The target is a transcription elongation factor from a Thermoprotei archaeon, or possibly one domain of it: MGRRKSRRKIRLRPKRTLPKIYQCPRCGAVAVSVAIDKSEKQVYVRCAACGLTGTLEYREYYHPVDYYAKFLDMYEEQVVASEGA

The starting design is a helical minibinder of 92 residues: SPELKELKKEFNKLYKEIEEIAGEEAAKIIQEAMDIVDKGEPKAVPKLFRIRRQVIAYVKRTVNKEKRKEAIKKIRKIFRILMRMAVLKQSQ

Structure prediction before any mutation:
Amino acid sequence: MGRRKSRRKIRLRPKRTLPKIYQCPRCGAVAVSVAIDKSEKQVYVRCAACGLTGTLEYREYYHPVDYYAKFLDMYEEQVVASEGA
Amino acid sequence: SPELKELKKEFNKLYKEIEEIAGEEAAKIIQEAMDIVDKGEPKAVPKLFRIRRQVIAYVKRTVNKEKRKEAIKKIRKIFRILMRMAVLKQSQ
């Protein structure tokens, strides 16, 4: 019978809210997202517009905004220390 | 909330340290950022992003080289606290 075939594109998510999107320190676009990978203990912060990216260590009790704030710090240190992003 | 109260204590400590190193004008800019958080303004994080850039630029222009790195480190930390507080305020 066909009860299972109705929807495959949209998967259930564990939470009701969408991830917060932040302003990029390099290009200014509101396109920075925070992806938390608890299994690898890694957090990926990436601007979808210009590709600026950083990897951070997962910390228990951090909000996504905490990783974003650290991403801003990392960007400023990289600009001071190197010409590349 | 107990977390917000603890963050305010950390803010107050760093605020005084920054005022001592970077002067009253830098502290005034940071107080304006705290006012935005306290009011629970919408879009607080984008506003904090812009104010953070403003105060770092000010410190680079006005604080001597010997103390500049320390001031900037404390400013980075206080804005991490402010952004966390802004999110906590909006989740209530």
């Amino acid at each position: 019978m066909g009860r299972r075939k109705s929807r495959r594109k949209i998967r259930l998510r564990p939470k009701r809210t969408l991830p917060k999107i932040y302003q990029c320190p390099r290009c200014g676009a509101v396109a920075v997202s925070v992806a938390i990978d608890k299994s690898e203990k890694q957090v990926y912060v990436r601007c979808a517009a210009c590709g600026l990216t950083g990897t951070l260590e997962y910390r228990e009790y951090y909000h996504p905004v905490d990783y974003y704030a650290k991403f801003l710090d990392m960007y400023e240190e990289q600009v001071v220390a190197s010409e590349g992003a | 909330s107990p977390e917000l109260k603890e963050l305010k204590k950390e803010f107050n400590k760093l605020y005084k340290e920054i005022e001592e190193i970077a002067g009253e004008e830098a502290a005034k800019i940071i107080q304006e950022a705290m006012d935005i958080v306290d009011k629970g303004e919408p879009k607080a994080v984008p506003k904090l992003f812009r104010i953070r850039r403003q105060v770092i630029a000010y410190v680079k222009r006005t604080v001597n080289k010997e103390k500049r790195k320390e001031a900037i480190k404390k400013i980075r930390k206080i804005f991490r606290i402010l952004m966390r507080m802004a999110v906590l305020k909006q989740s209530q």

The site on the target combines loop residues, including Tyr22, Gln23 and Pro25, with a helical stretch offering hydrophobic Val65, Tyr68, Ala69 and Leu72 and acidic Asp66, Asp73, Glu76 and Glu77. The binder meets it with helices 3 and 4. However believable they look, all structures and binding effects here are computed rather than measured. Each step changes the binder and is compared with the baseline, the best design so far.

## Step 1: Position 60

What does Lys60Arg do at a helix 3 position with no lasting target contact? The calculation is indifferent, and the baseline stays. Arginine keeps the positive charge and likewise finds no partner.

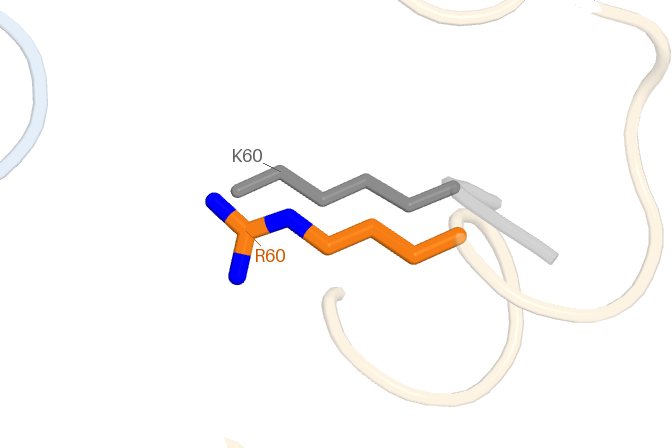
Lys60Arg, with no target residue near enough to draw; close-ups show old side chains in gray, new ones in orange and target residues in blue. Here and below, any dashes link polar atoms that lie close in one sampled model; some don't hold up in repeat predictions, and the text doesn't count them.

## Step 2: Position 45

Valine on helix 3 rests against the target's Tyr22, Val65 and Tyr68, so how does Val45Trp fare? It is strongly disfavored by the calculation. Tryptophan reaches target Leu18 and Pro19, hydrogen-bonding to the latter's backbone, but loses Tyr68. Binder Arg76 and Arg80 also lose salt bridges, suggesting that the bulky ring disturbs the wider fit.

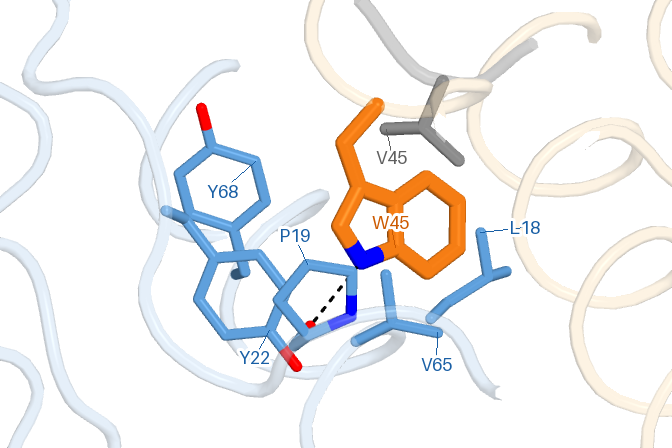
Val45Trp with target Leu18, Pro19, Tyr22, Val65 and Tyr68.

## Step 3: Positions 60 and 69

Neither lysine holds on to the target, so what comes of pairing Lys60Arg with Lys69Arg on helix 4? The calculation has no preference, and the pair is dropped. Both arginines stay off the interface, which probably explains the tie.

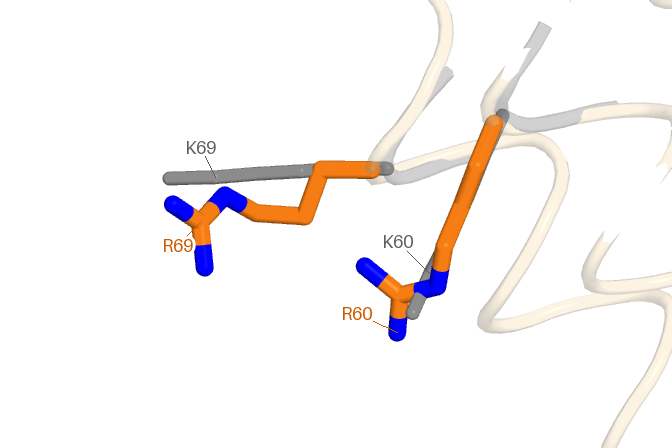
Lys60Arg and Lys69Arg, with no target residue close enough to show.

## Step 4: Position 83

What happens with Met83Leu, where methionine on helix 4 lies against target Val65, Tyr68 and Ala69? The calculation heavily disfavors it. Leucine keeps only Val65, and binder Val45 also loses Tyr68. Though similarly hydrophobic, branched leucine probably cannot follow this surface as a slender, flexible methionine does.

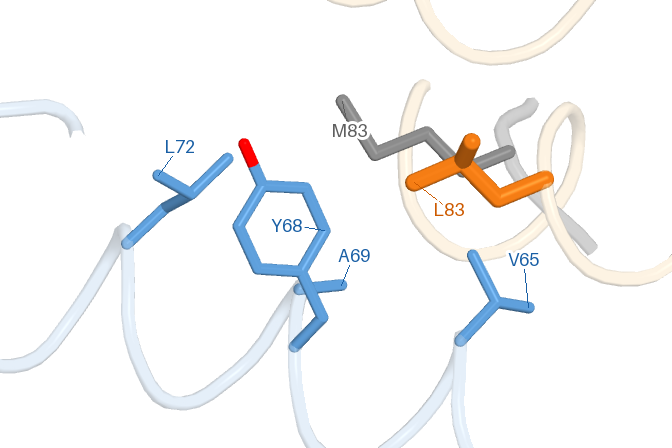
Met83Leu with target Val65, Tyr68, Ala69 and Leu72.

## Step 5: Position 52

Arginine on helix 3 leans on target Leu72 and forms salt bridges with Asp73 and Glu76; what is the effect of Arg52Ile? This change is sharply disfavored. The binder adopts a different pose, with isoleucine just grazing target Glu76. A short, uncharged side chain is probably a poor match for this acidic patch.

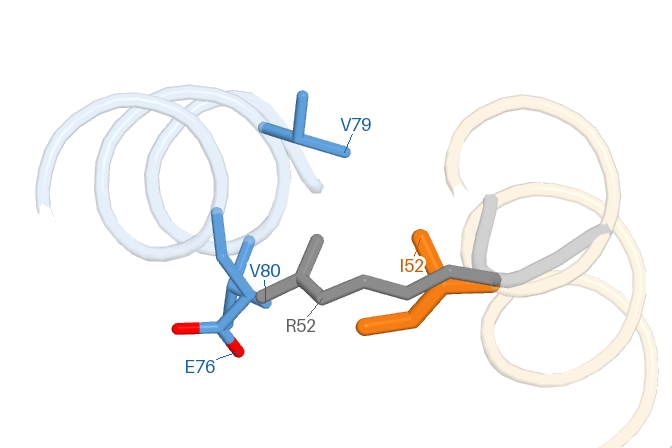
Arg52Ile with target Glu76, Val79 and Val80, the old binder laid onto the new pose.

## Step 6: Position 53

How does Arg53Lys fare, given that this helix 3 arginine hydrogen-bonds to the backbone of target Pro25? It comes out level with the baseline and is not kept. Lysine makes no lasting contact, so that hydrogen bond appears dispensable.

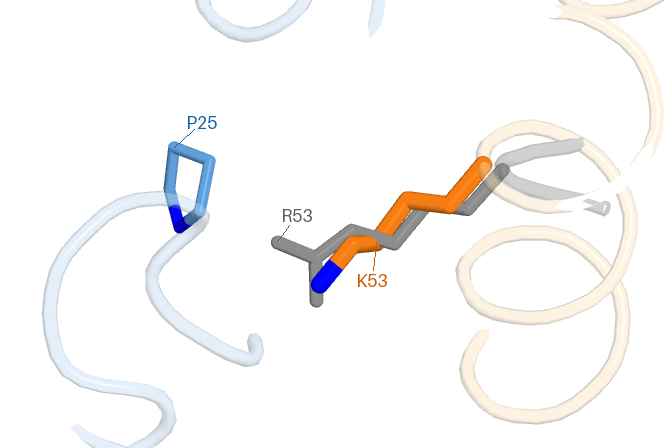
Arg53Lys beside target Pro25.

## Step 7: Positions 35 and 46

What follows from Asp35Asn on helix 2 together with Pro46Gln on helix 3, where neither original residue steadily touches the target? The calculation favors the pair, which becomes the new baseline. Asn35 stays off the interface, Gln46 brushes target Gln23 and Val30, and binder Phe49 gains contact with target Cys24. Replacing proline may ease the helix, and removing a negative charge may suit the acidic site, but neither change can be credited alone.

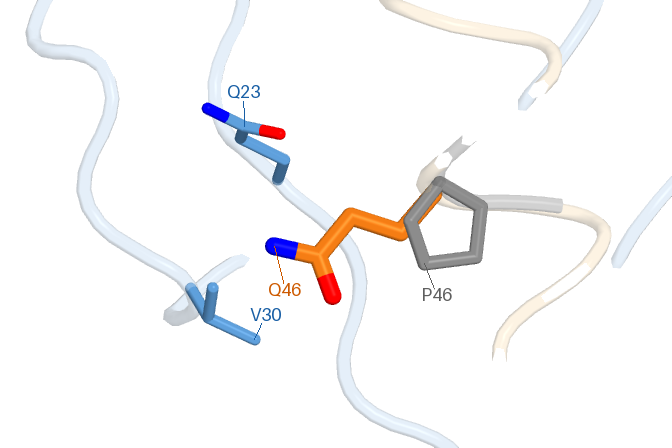
Pro46Gln with target Gln23 and Val30.

## Step 8: Position 60

On this baseline, what does Lys60Arg do to a lysine that still has no target partner? The result is again neutral, and lysine stays. Arginine skims target Val80, while binder Arg84 loses some packing against target Asp66; neither difference seems to count for much.

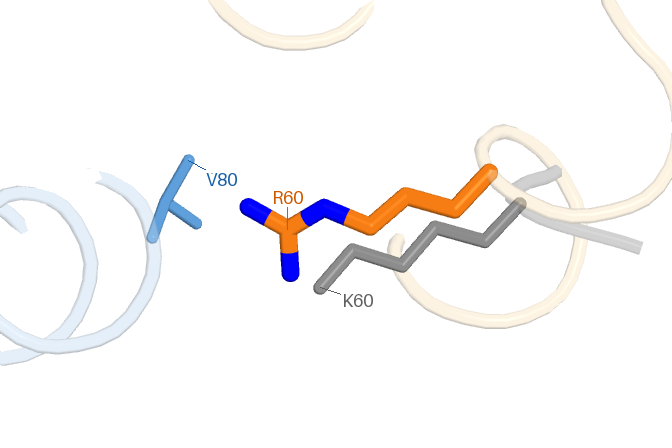
Lys60Arg beside target Val80.

## Step 9: Position 82

Leucine here on helix 4 makes no lasting target contact, so what about Leu82Met? It is favored by the calculation and joins the baseline. Methionine stays off the target too, but other contacts rearrange: binder Arg76 gains a salt bridge to target Asp73 as binder Arg80 loses its own, and binder Phe49 lets go of target Cys24. The helix may settle differently, though these mixed shifts do not clearly explain the gain.

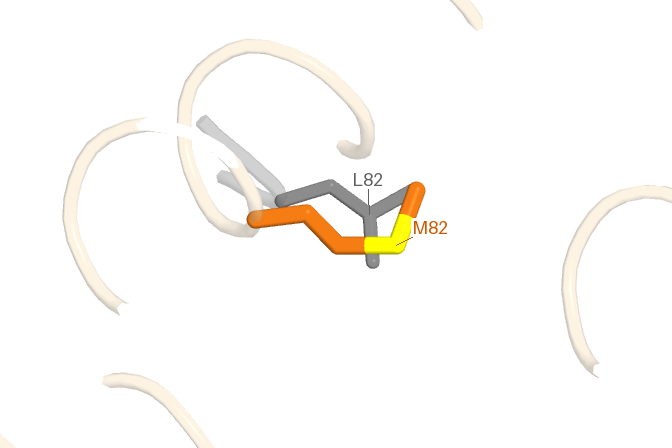
Leu82Met, with no target residue within drawing range.

## Step 10: Position 83

With methionine now lying against target Val65 and Tyr68, how does Met83Ile compare? The calculation disfavors it by a wide margin. The pose shifts, isoleucine only brushes target Val65, Asp66 and Ala69, and binder Val45 loses target Tyr22 and Tyr68. As with leucine, a branched side chain seems to lack the necessary reach and shape.

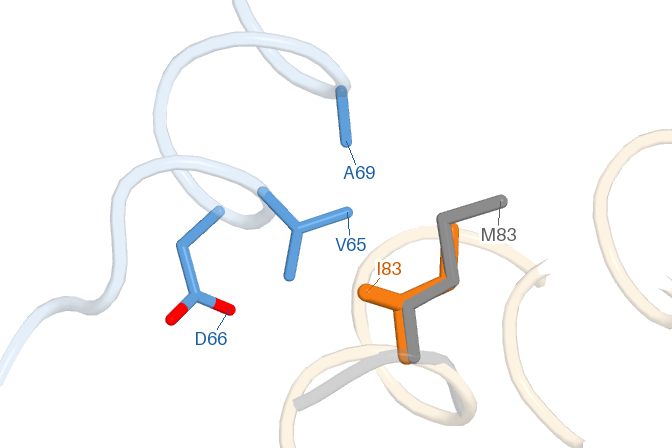
Met83Ile with target Val65, Asp66 and Ala69, the old binder overlaid on the new pose.

## Step 11: Position 68

What is the effect of Arg68Lys, at a helix 4 position without a steady target partner? The calculation sees little difference, so arginine remains. Lysine preserves the charge and is equally uninvolved in the interface.

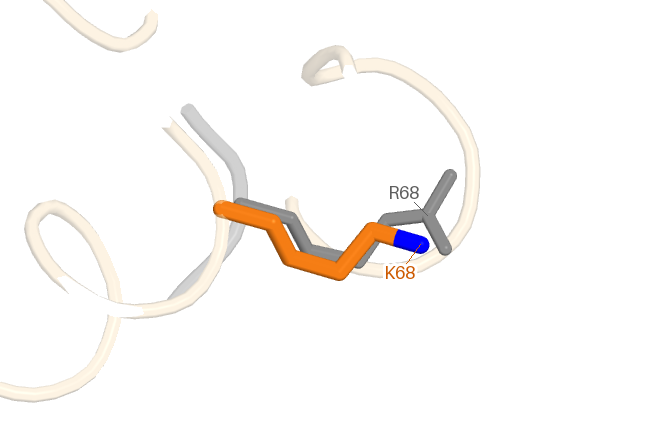
Arg68Lys, with no target residue near enough to appear.

## Step 12: Position 76

This helix 4 arginine forms salt bridges with target Asp73, Glu76 and Glu77; what does Arg76Gln do? It is neither favored nor disfavored, and the baseline holds. Glutamine touches only Asp73. Binder Arg52 loses its bridge to target Glu76 but hydrogen-bonds to the backbone of Leu72, and binder Ile56 meets target Glu76. These new contacts may offset the lost charge pairs.

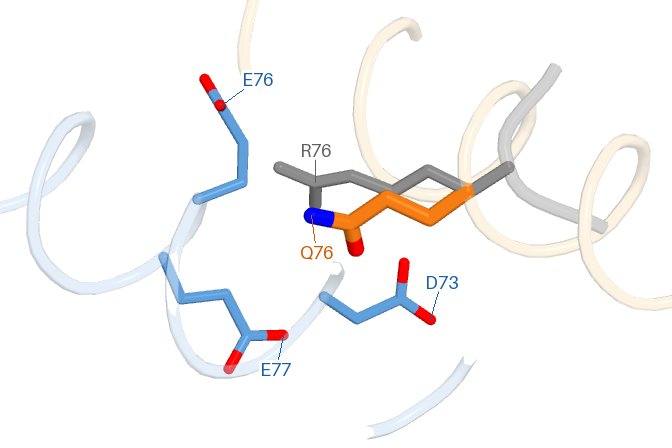
Arg76Gln with target Asp73, Glu76 and Glu77.

## Step 13: Position 84

What about Arg84Leu, where the helix 4 arginine touches target His63, hydrogen-bonds to the backbone of Tyr61 and forms a salt bridge with Asp66? It is strongly disfavored by the calculation. The binder takes another pose, leaving leucine without a lasting contact. Arginine's polar interactions, which leucine cannot make, probably anchor this end of the interface.

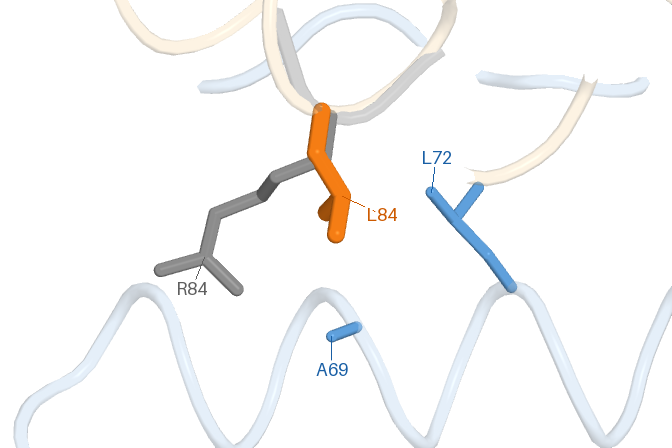
Arg84Leu with target Ala69 and Leu72, the old binder laid onto the new pose.

## Step 14: Position 76

How does Arg76Ser fare in place of the arginine bridging to target Asp73, Glu76 and Glu77? The calculation rates it on a par with the baseline, and it is set aside. Serine hydrogen-bonds to Asp73, and its neighbors adjust as they do with glutamine. A small polar side chain apparently suffices here.

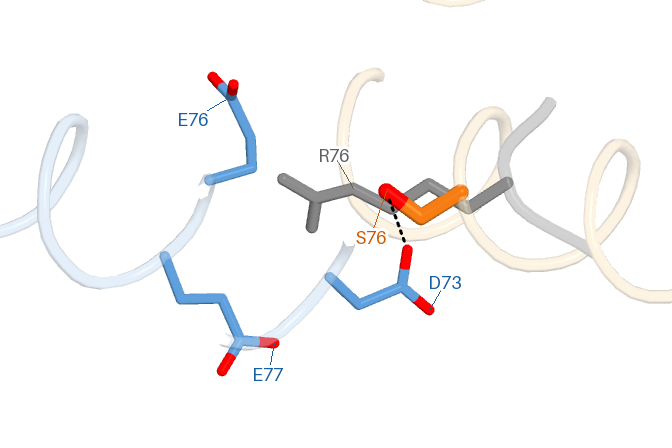
Arg76Ser with target Asp73, Glu76 and Glu77.

## Step 15: Positions 49 and 83

What comes of Phe49Tyr with Met83Leu, when the helix 3 phenylalanine contacts target Gln23, Pro25 and Leu72, and methionine contacts Val65 and Tyr68? The pair is heavily disfavored. Tyrosine keeps the ring's partners, but Leu83 and binder Val45 both lose target Tyr68. This echoes step 4, so leucine could account for the loss; tyrosine's own effect is unknown.

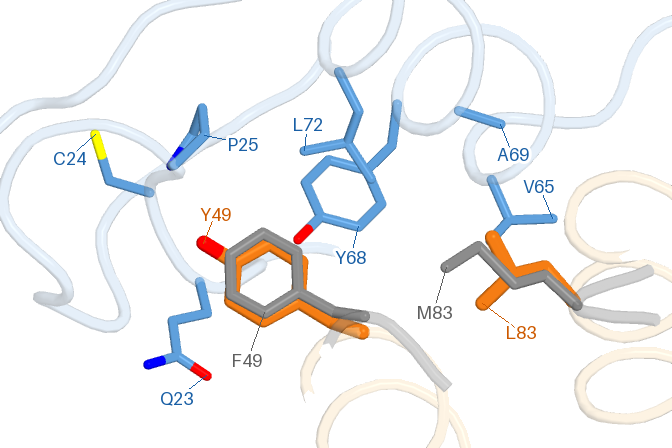
Phe49Tyr and Met83Leu with target Gln23, Cys24, Pro25, Val65, Tyr68, Ala69 and Leu72.

## Step 16: Position 45

Valine still nestles against target Tyr22, Val65 and Tyr68, so what does Val45Lys bring? The calculation strongly disfavors it. Lysine keeps Tyr22 and Val65 but, like tryptophan, loses Tyr68. This hydrophobic patch seems to prefer a compact side chain, and burying a charge may add to the cost.

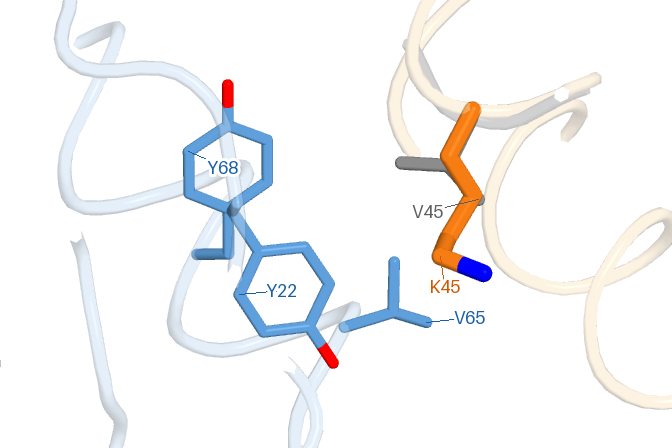
Val45Lys with target Tyr22, Val65 and Tyr68.

## Step 17: Positions 13 and 76

What happens when Lys13Arg, off the interface on helix 1, accompanies Arg76Gln at the arginine paired with target Asp73, Glu76 and Glu77? The calculation calls it even, and neither is kept. Arg13 finds no partner and Gln76 touches Asp73, with much the same possible compensation as in step 12.

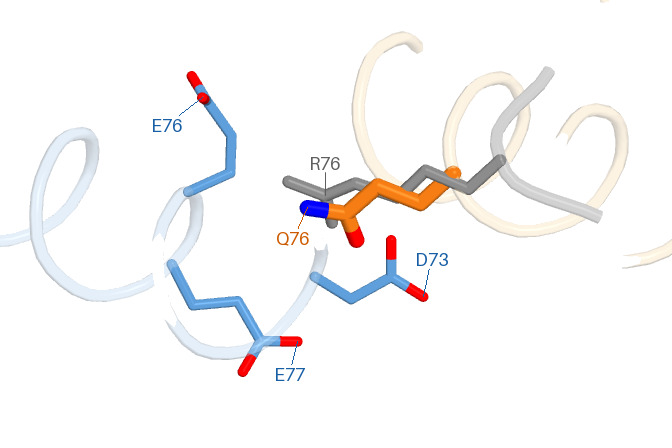
Arg76Gln with target Asp73, Glu76 and Glu77.

## Step 18: Positions 76 and 84

How do Arg76Asn and Arg84Leu fare together, replacing the partner of target Asp73, Glu76 and Glu77 and that of Tyr61, His63 and Asp66? They are disfavored by a large margin. In a different pose, Asn76 has no lasting contact and Leu84 lies against target His63 and Val65. Arg84Leu alone is already costly, so asparagine need not be responsible.

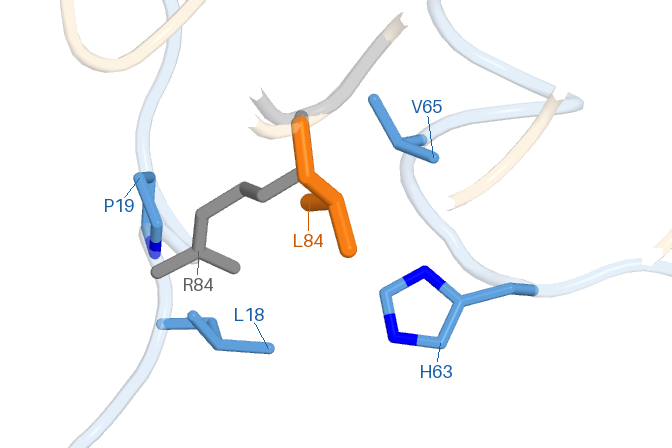
Arg84Leu with target Leu18, Pro19, His63 and Val65, the old binder overlaid on the new pose.

## Step 19: Positions 80 and 84

On helix 4, Arg80 touches target Asp66 and Ala69 near the like-charged Lys70, while Arg84 engages Tyr61, His63 and Asp66; what do Arg80Asn and Arg84Tyr do? The calculation sharply disfavors the combination. The binder repositions, with Asn80 grazing target His63 and Val65 and Tyr84 meeting Leu18. Losing the Arg84 anchor is a likely cause, though the two effects cannot be separated.

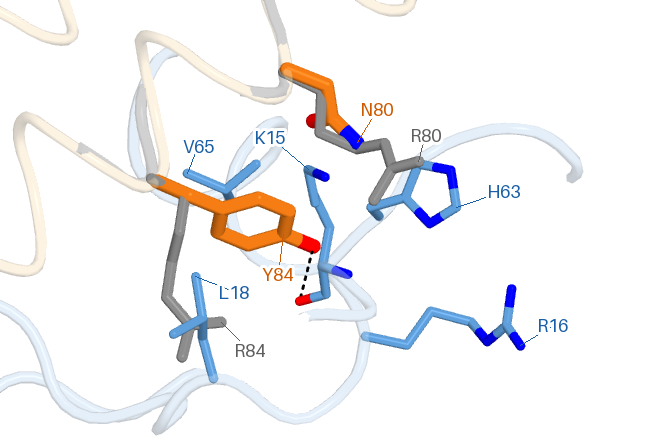
Arg84Tyr and Arg80Asn with target Lys15, Arg16, Leu18, His63 and Val65, the old binder laid onto the new pose.

## What the target asks of a binder

The best design overall comes from step 9 and carries Asp35Asn, Pro46Gln and Leu82Met: SPELKELKKEFNKLYKEIEEIAGEEAAKIIQEAMNIVDKGEPKAVQKLFRIRRQVIAYVKRTVNKEKRKEAIKKIRKIFRIMMRMAVLKQSQ

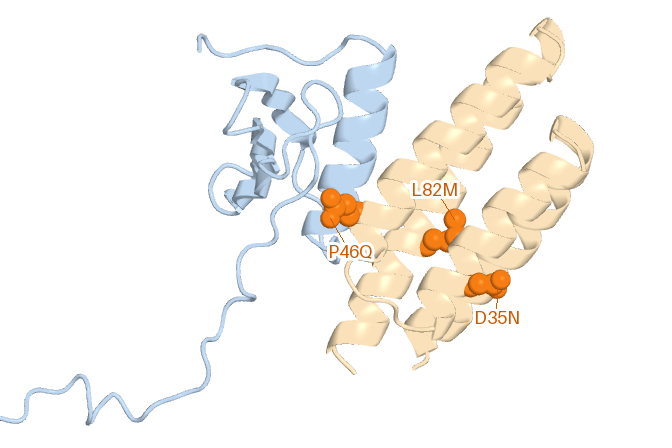
The final complex, with the target pale blue, the binder pale orange and side chains that differ from the start as orange spheres.

The calculation favors this design over the start and models its interface with confidence, although none of the retained changes makes a firm target contact itself.

The predictions favor a closely fitted hydrophobic center: compact Val45 against target Tyr22, Val65 and Tyr68, and flexible, unbranched Met83 against target Val65 and Tyr68. Binder Phe49 covers target Gln23, Pro25 and Leu72, and binder Val87 meets target His63 and Val65, but neither is tested alone. On the flanks, the predictions favor long, positively charged side chains, with Arg52 reaching target Asp73 and Glu76, and Arg84 reaching target Asp66 and the Tyr61 backbone.

Binder position 76 tolerates glutamine or serine despite the lost salt bridges, and swapping lysine and arginine at the periphery makes little predicted difference. The changes to avoid, by these predictions, are bulk or charge at binder position 45, branching at 83, and hydrophobic replacements for the arginines at 52 and 84.